# Fitting a minibinder to a capsular biosynthesis protein

A loop tryptophan stood out on the target, a capsular biosynthesis protein, offering its broad ring to the second helix of a 67-residue minibinder.

Target sequence: MKICLTCSHGGHLTEILQLMDAFKGQDIFFITYEGIRSNELNKKYTLKNLGKNPARFLLSVPKVFSILLLEKPDIVISTGSEIAIPVFYIAKLLRIKTMFIESLCRVEEPSLSGKIVYPVSDVFLVQWKPLLSKFGKKAQYWGNVL

Starting binder: MIEKIERYDDIVEVMYIDDKGNERAGALPPEFLSMTDEEIVELFEKNSGDKPRGAKDFVEDFLEENQ

Co-folded model of the target and the binder:
């Protein structure tokens, strides 16, 4: 299957890299922010850092649409953060399956990006059991990425 | 059980024994750099007994079932 992996900087990328064994034998590509360096990333597309800027969110939409139409992934998987928002909502419009994994650092408090993408997530994982009560029936606890 | 914790610029590396007795290493995101070794160990011990599997195993099984 073809898998789109999307994550922001730092620890979100670290968590995706912890999952890489699960993607062995699959066709994978990344949607990340500019400036992320990794010799281990296969195919990569970049967006400008969205931050909390609504205009950058809107400007990212045409590029995300183009990437997903070109690559036609079977699933989008993300550990966060705000980069997942445009990707997941456009994936939903294109009927692409979505999986969101709340970051390992989210023990009892949900991320804002997690709450925003929850409605368009087909699979929603939390890495700590206390976080289940902060989401609805779709949230699942299966341990952490370690 | 966490056996060892090492800090680097942008990660906290943990060495642990998994539920099958194998030694493993994992990387915690940089938010964990502000925690003490004791706080990290306590966090994982508080939550380690309830998981049926790791998230990696779940993701792998899900992908196999949805091919």
């Amino acid at each position: 299957m073809k898998i789109c992996l999307t994550c922001s900087h730092g620890g979100h990328l670290t968590e995706i890299l912890q999952l890489m064994d699960a993607f062995k034998g699959q066709d994978i590509f990344f949607i990340t922010y500019e400036g992320i360096r990794s010799n281990e990333l296969n195919k990569k597309y970049t967006l400008k850092n969205l931050g909390k800027n609504p205009a950058r969110f809107l400007l990212s939409v045409p590029k995300v649409f183009s990437i997903l139409l070109l690559e036609k992934p079977d699933i989008v998987i993300s550990t966060g953060s705000e980069i997942a928002i445009p990707v997941f909502y456009i994936a939903k419009l294109l009927r692409i399956k979505t999986m969101f994994i709340e970051s390992l650092c989210r023990v009892e408090e949900p991320s804002l990006s997690g709450k925003i993408v929850y409605p368009v997530s087909d699979v929603f994982l939390v890495q700590w059991k206390p976080l289940l009560s902060k989401f609805g029936k779709k949230a699942q606890y299966w341990g952490n990425v370690l | 059980m966490i056996e060892k914790i090492e800090r680097y610029d942008d990660i906290v590396e943990v060495m642990y024994i998994d539920d099958k007795g194998n030694e493993r290493a994992g990387a915690l995101p940089p938010e964990f750099l502000s925690m003490t070794d004791e706080e990290i160990v306590e966090l994982f011990e508080k939550n380690s007994g309830d998981k049926p599997r790791g998230a990696k195993d779940f993701v792998e099984d899900f992908l196999e079932e949805n091919q």

That tryptophan was target W128, and the site extended to the target's tail, ending at L146, and a nonpolar patch around F23 and M99. All structures and effects on binding described here were computed, not measured in a laboratory. Each candidate was made from and compared with the template, meaning the best design so far.

## The third strand

The first candidate carried A25->R, replacing a binder alanine that grazed target Q18. Predicted binding was essentially unchanged, and the template stayed. The arginine found no lasting partner, so its length and charge apparently added nothing.

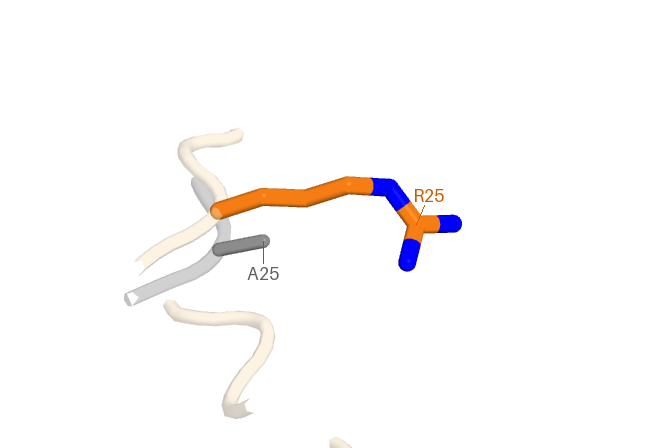
A25->R, with no target residue near enough to draw; close-ups show old side chains in gray, new ones in orange and target residues in blue. Dashes in these pictures mark polar contacts in a single prediction; the text counts only contacts that most of the models share.

Next door, G26->V replaced a glycine lying lightly against target Q18 and L146. It was disfavored by the calculation. The binder could no longer be placed reliably, perhaps because a branched side chain needed room that glycine had not.

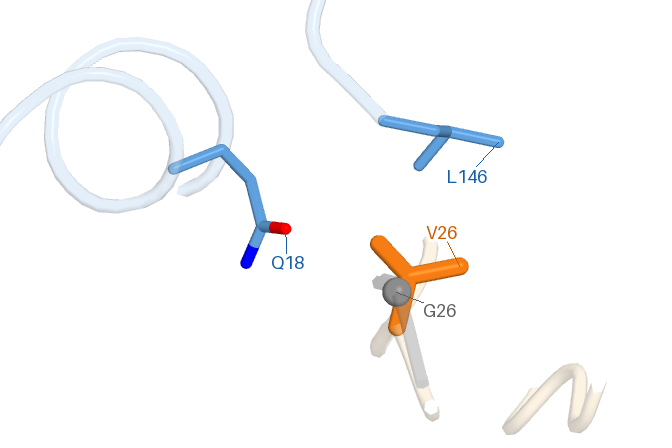
G26->V laid onto the template's pose, beside target Q18 and L146.

## The third helix and its surroundings

G54->S came with L63->I. Binder G54 had brushed target W142 and N144, while L63 rested on M1, I3 and F23. The pair came out level in the prediction and was not kept. Serine remained marginal, and isoleucine retained leucine's partners while adding target Q26, suggesting that a similar hydrocarbon could do the same job.

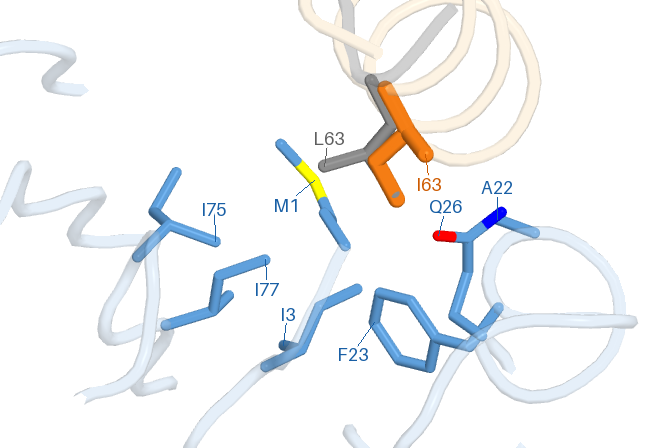
L63->I among target M1, I3, F23 and Q26.

Another candidate combined L63->A, on that same patch, with Q67->L, where the binder's last residue skimmed target M1. It underperformed in silico, with no dependable bound arrangement. Alanine was plausibly too short to cover the patch, although the terminal change could also have contributed.

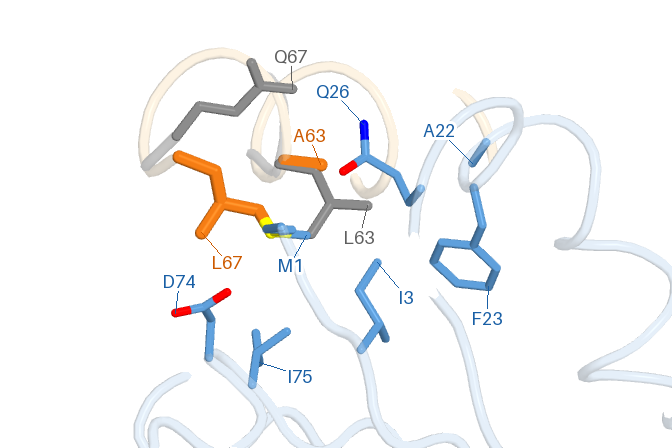
L63->A and Q67->L near target M1, I3 and F23.

K51->V and V59->L altered a loop lysine lying on target Y141 and G143 and a helix valine touching A22 and M99. Expected binding held steady, so the template remained. Leucine also reached target L19 and F23, but V51 scarcely met the lysine's partners; a gain and a loss may have cancelled.

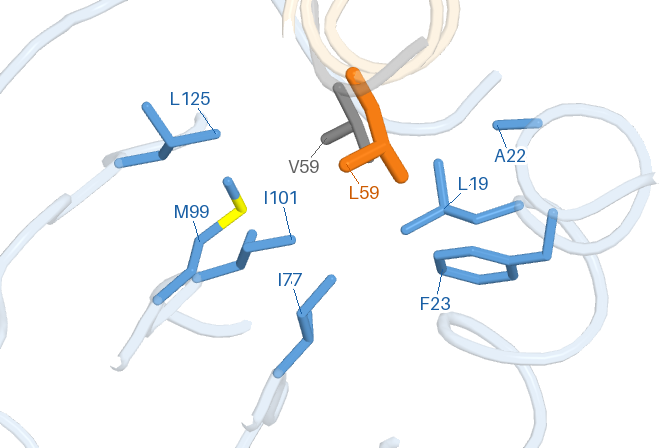
V59->L facing target L19, A22, F23 and M99.

A27->H and G54->W enlarged two peripheral residues: strand residue A27 had grazed target T14, Q18 and L146, and G54 had grazed W142 and N144. The calculation showed no real preference, and neither was retained. The H27 backbone hydrogen-bonded to target Q18 and W54 leaned on N144, so bulk seemed tolerated here without reward.

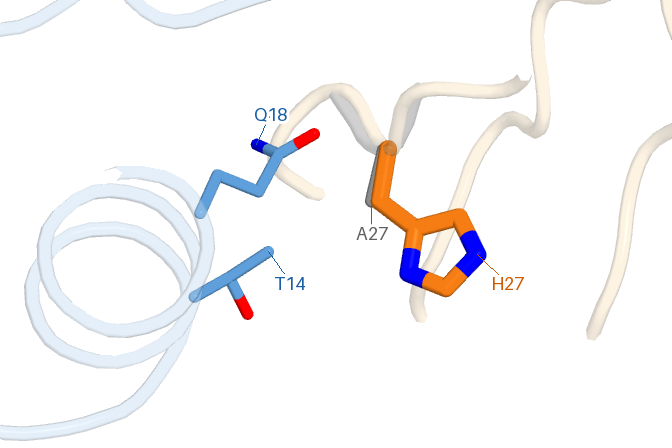
A27->H beside target T14 and Q18.

F32->Y added a hydroxyl to a first-helix ring seated on target L104 and C105, while V59->F enlarged the valine against A22 and M99. This candidate was expected to be a weaker binder. Its placement became uncertain; either a buried hydroxyl or crowding at position 59 could have been responsible.

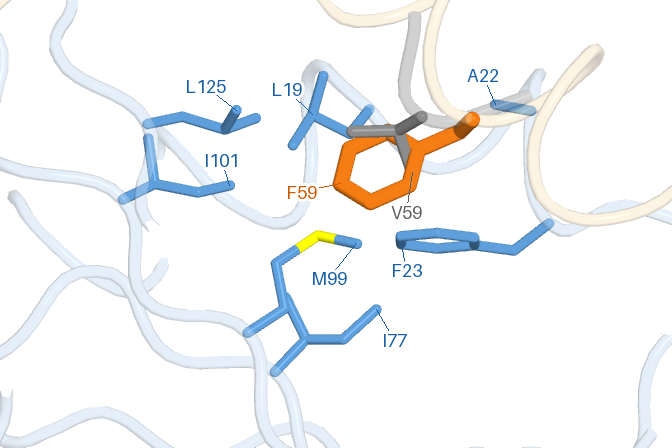
V59->F among target L19, A22, F23 and M99.

## The second helix and the following loop

N47->Y was paired with K51->L. Binder N47 had touched target W128 and made a backbone hydrogen bond to Y141, while K51 lay along Y141 and G143. The pair was predicted to boost binding and became the template. Y47 lay against both W128 and P130, whereas L51 had no consistent partner. An aromatic face suits tryptophan and proline rings, making tyrosine the likelier contributor, though this candidate alone could not separate the changes.

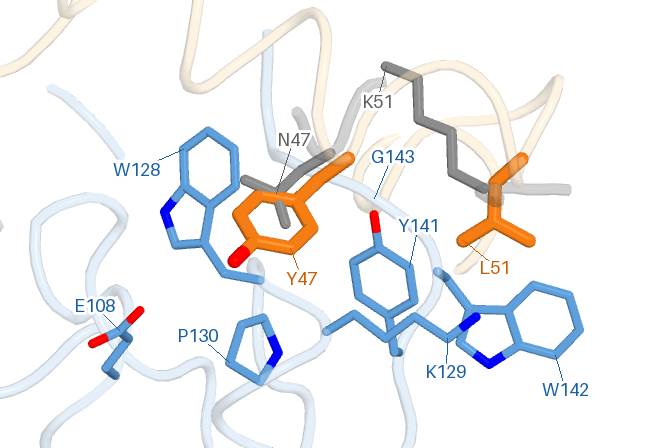
N47->Y and K51->L with target W128, P130, Y141 and G143.

## Nonpolar contacts across the site

P29->M replaced a loop proline touching target G11 and L104, and F44->I removed a ring spanning W128 and L146. Together they came out far behind in the prediction. No trustworthy complex emerged, leaving lost loop rigidity and poorly fitting side chains as possible causes.

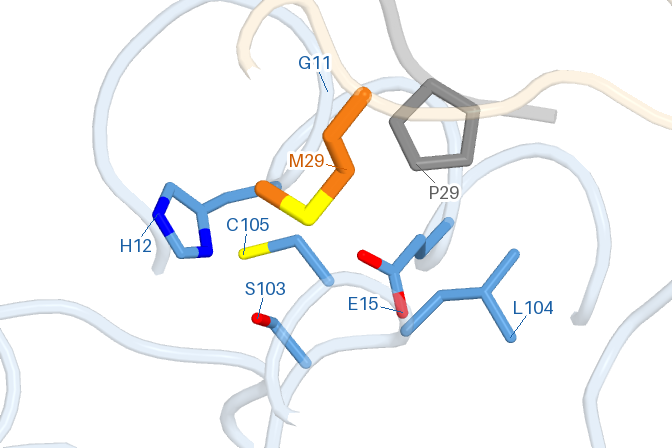
P29->M near target G11, E15, L104 and C105.

On its own, F32->Q exchanged the ring on target L104 and C105 for a polar amide. It was strongly disfavored by the calculation, and the binder found no convincing position. Glutamine presumably could not replace phenylalanine's cover over these nonpolar residues.

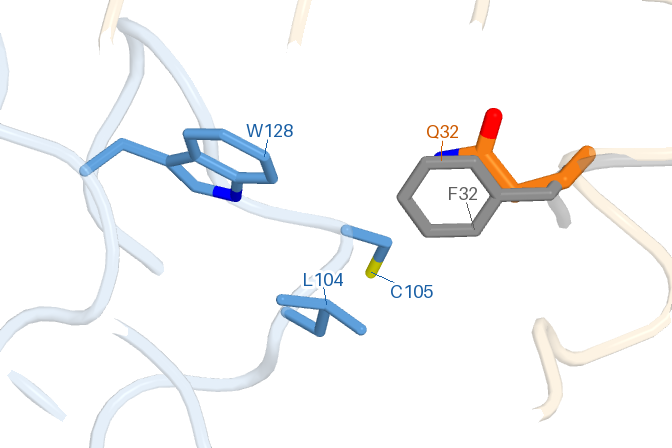
F32->Q laid onto the template's pose, with target L104, C105 and W128.

L63->K put a charge where leucine had met target M1, I3 and F23. The change was predicted to diminish binding sharply, leaving the binding mode unresolved. Stripping water from a charge on a nonpolar patch is costly. With the isoleucine and alanine candidates, this suggested a need for both bulk and hydrophobicity.

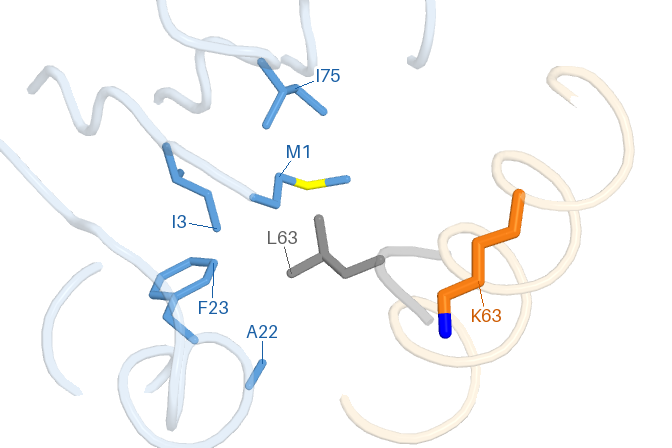
L63->K laid onto the template's pose, against target M1, I3 and F23.

## Along the target's tail

L51->K restored lysine where leucine had lacked a lasting target contact. It outperformed the template in silico and replaced it. Binder K51 and P52 formed backbone-to-backbone hydrogen bonds with target N144 and L146, respectively, and the S48 backbone bonded to Y141. Lysine may have helped the loop settle along the tail. Since only Y47 now differed from the start, that tyrosine had also earned its own credit.

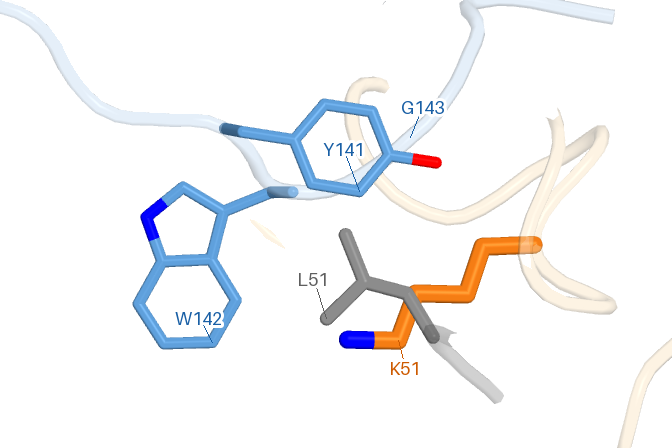
L51->K, with the earlier binder laid onto the new pose, beside target Y141, W142 and G143.

L28->N changed a leucine resting on target L146, and A55->G trimmed an alanine that nestled against N144 and V145 and bonded to the N144 backbone. The result was expected to be a much weaker binder, and no reliable arrangement was found. Lost nonpolar contact or a helix loosened by glycine could have explained it.

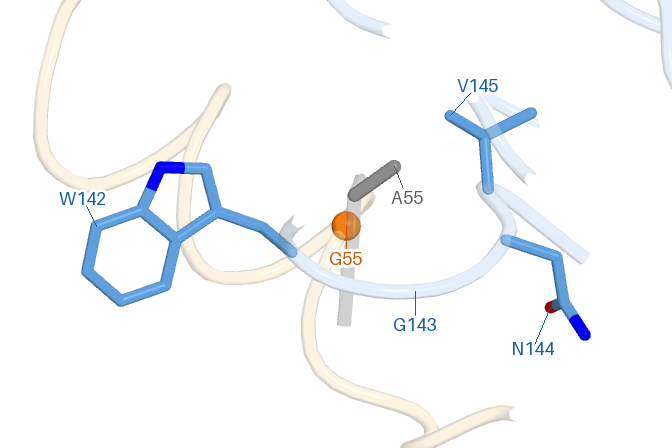
A55->G next to target W142, G143, N144 and V145.

F44->D placed a short acid where the ring had bridged target W128 and L146. Predicted binding hardly moved, and the template kept F44. Aspartate only skimmed W128 and N144, and the backbone bonds from binder K51 and P52 disappeared. New contacts, including binder V14 on target L146 and binder L28 on target L104, may have compensated. The ring therefore seemed dispensable, casting suspicion on methionine in the earlier pair without clearing isoleucine.

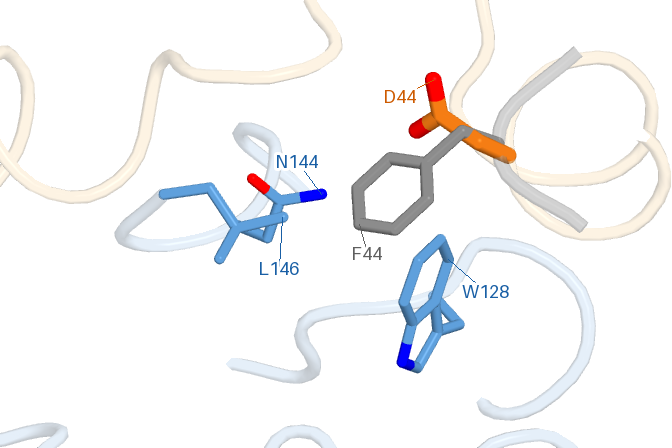
F44->D with target W128, N144 and L146.

E45->K and S48->F both fell in the second helix. E45 had no regular partner, whereas S48 touched target W128 and bonded through its backbone to Y141. The candidate underperformed badly in silico. Neither new residue engaged the target steadily, and binder K51 and P52 lost their tail bonds. Phenylalanine may have displaced the loop, although the charge reversal was not tested separately.

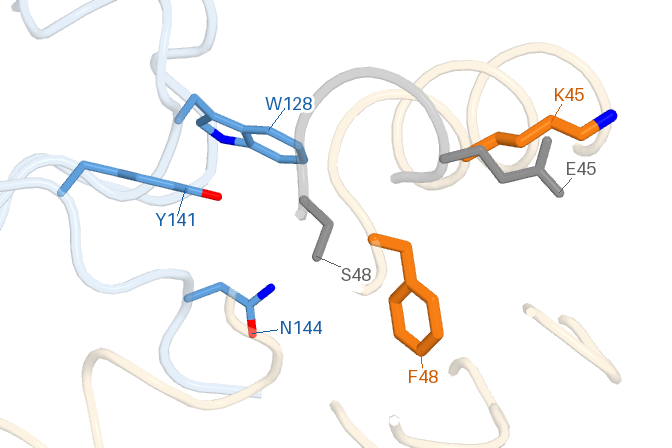
S48->F and E45->K with target W128, Y141 and N144.

## The binder's contact loops

P29->T and P52->Y replaced two prolines, the first touching target G11, L104 and C105, the second lying on L146 and bonding to its backbone. The pair was favored by the calculation and became the template. T29 met target G11 and E15, while Y52 preserved both interactions with L146. Binder L28 gained contact with target L104, and K51 with Y141, hinting that the loops had settled more snugly.

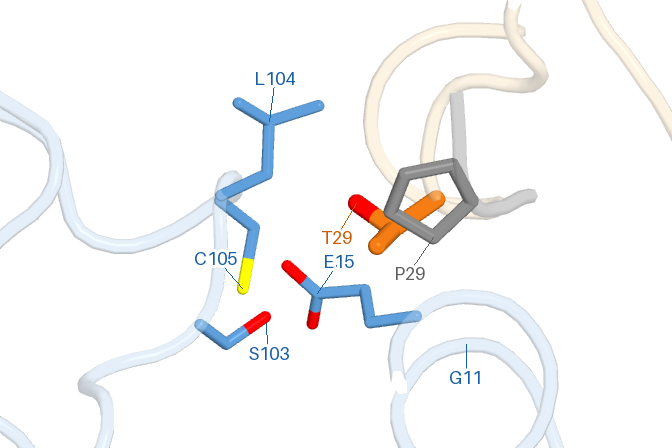
P29->T beside target G11, E15, L104 and C105.

T29->P reversed one of those changes, removing the threonine that touched target G11 and E15. The prediction was about even, so T29 stayed. Proline returned to G11 and L104, and binder P30 lost contact with G11. Because either residue served at position 29, the preceding gain probably came from Y52, though its unchanged partners did not explain why.

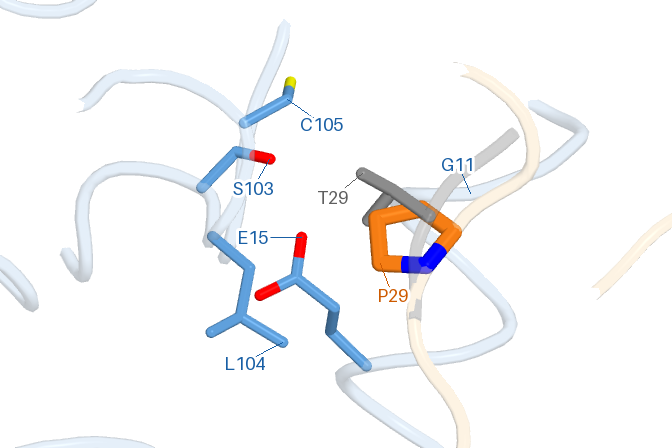
T29->P beside target G11, E15, L104 and C105.

## The whole interface

The best design carried P29->T, N47->Y and P52->Y. It came out far ahead of the start in the prediction, with a confidently modelled interface.

Final binder: MIEKIERYDDIVEVMYIDDKGNERAGALTPEFLSMTDEEIVELFEKYSGDKYRGAKDFVEDFLEENQ

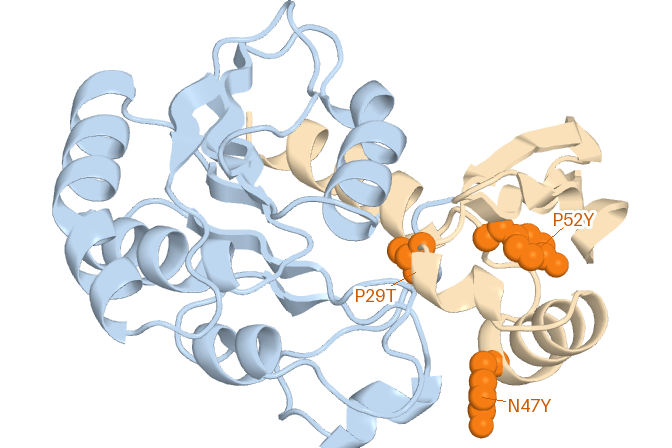
The final complex, with the target pale blue, the binder pale orange and side chains that differ from the start as orange spheres.

The predictions favored nonpolar anchors in separate parts of the site: phenylalanine at binder position 32 against target L104 and C105, and leucine or isoleucine at 63 against I3 and F23. Binder F58 and F62 also covered nonpolar strand residues, but were never varied. Tyrosine was preferred at 47, where it finally lay against target V107, W128 and P130 and hydrogen-bonded to E108. Along the tail, the favored loop carried K51 and Y52, with backbone bonds to target N144 and L146.

Binder positions 25, 27, 44 and 54 each tolerated a very different side chain without predicted gain, and 29 accepted proline or threonine. The calculations argued most clearly against a polar amide at 32, a charge at 63 and valine at 26. Less certainly, because the changes came in pairs, they favored keeping L28, A55 and a small residue at 48, and avoiding methionine at 29 or an aromatic ring at 59.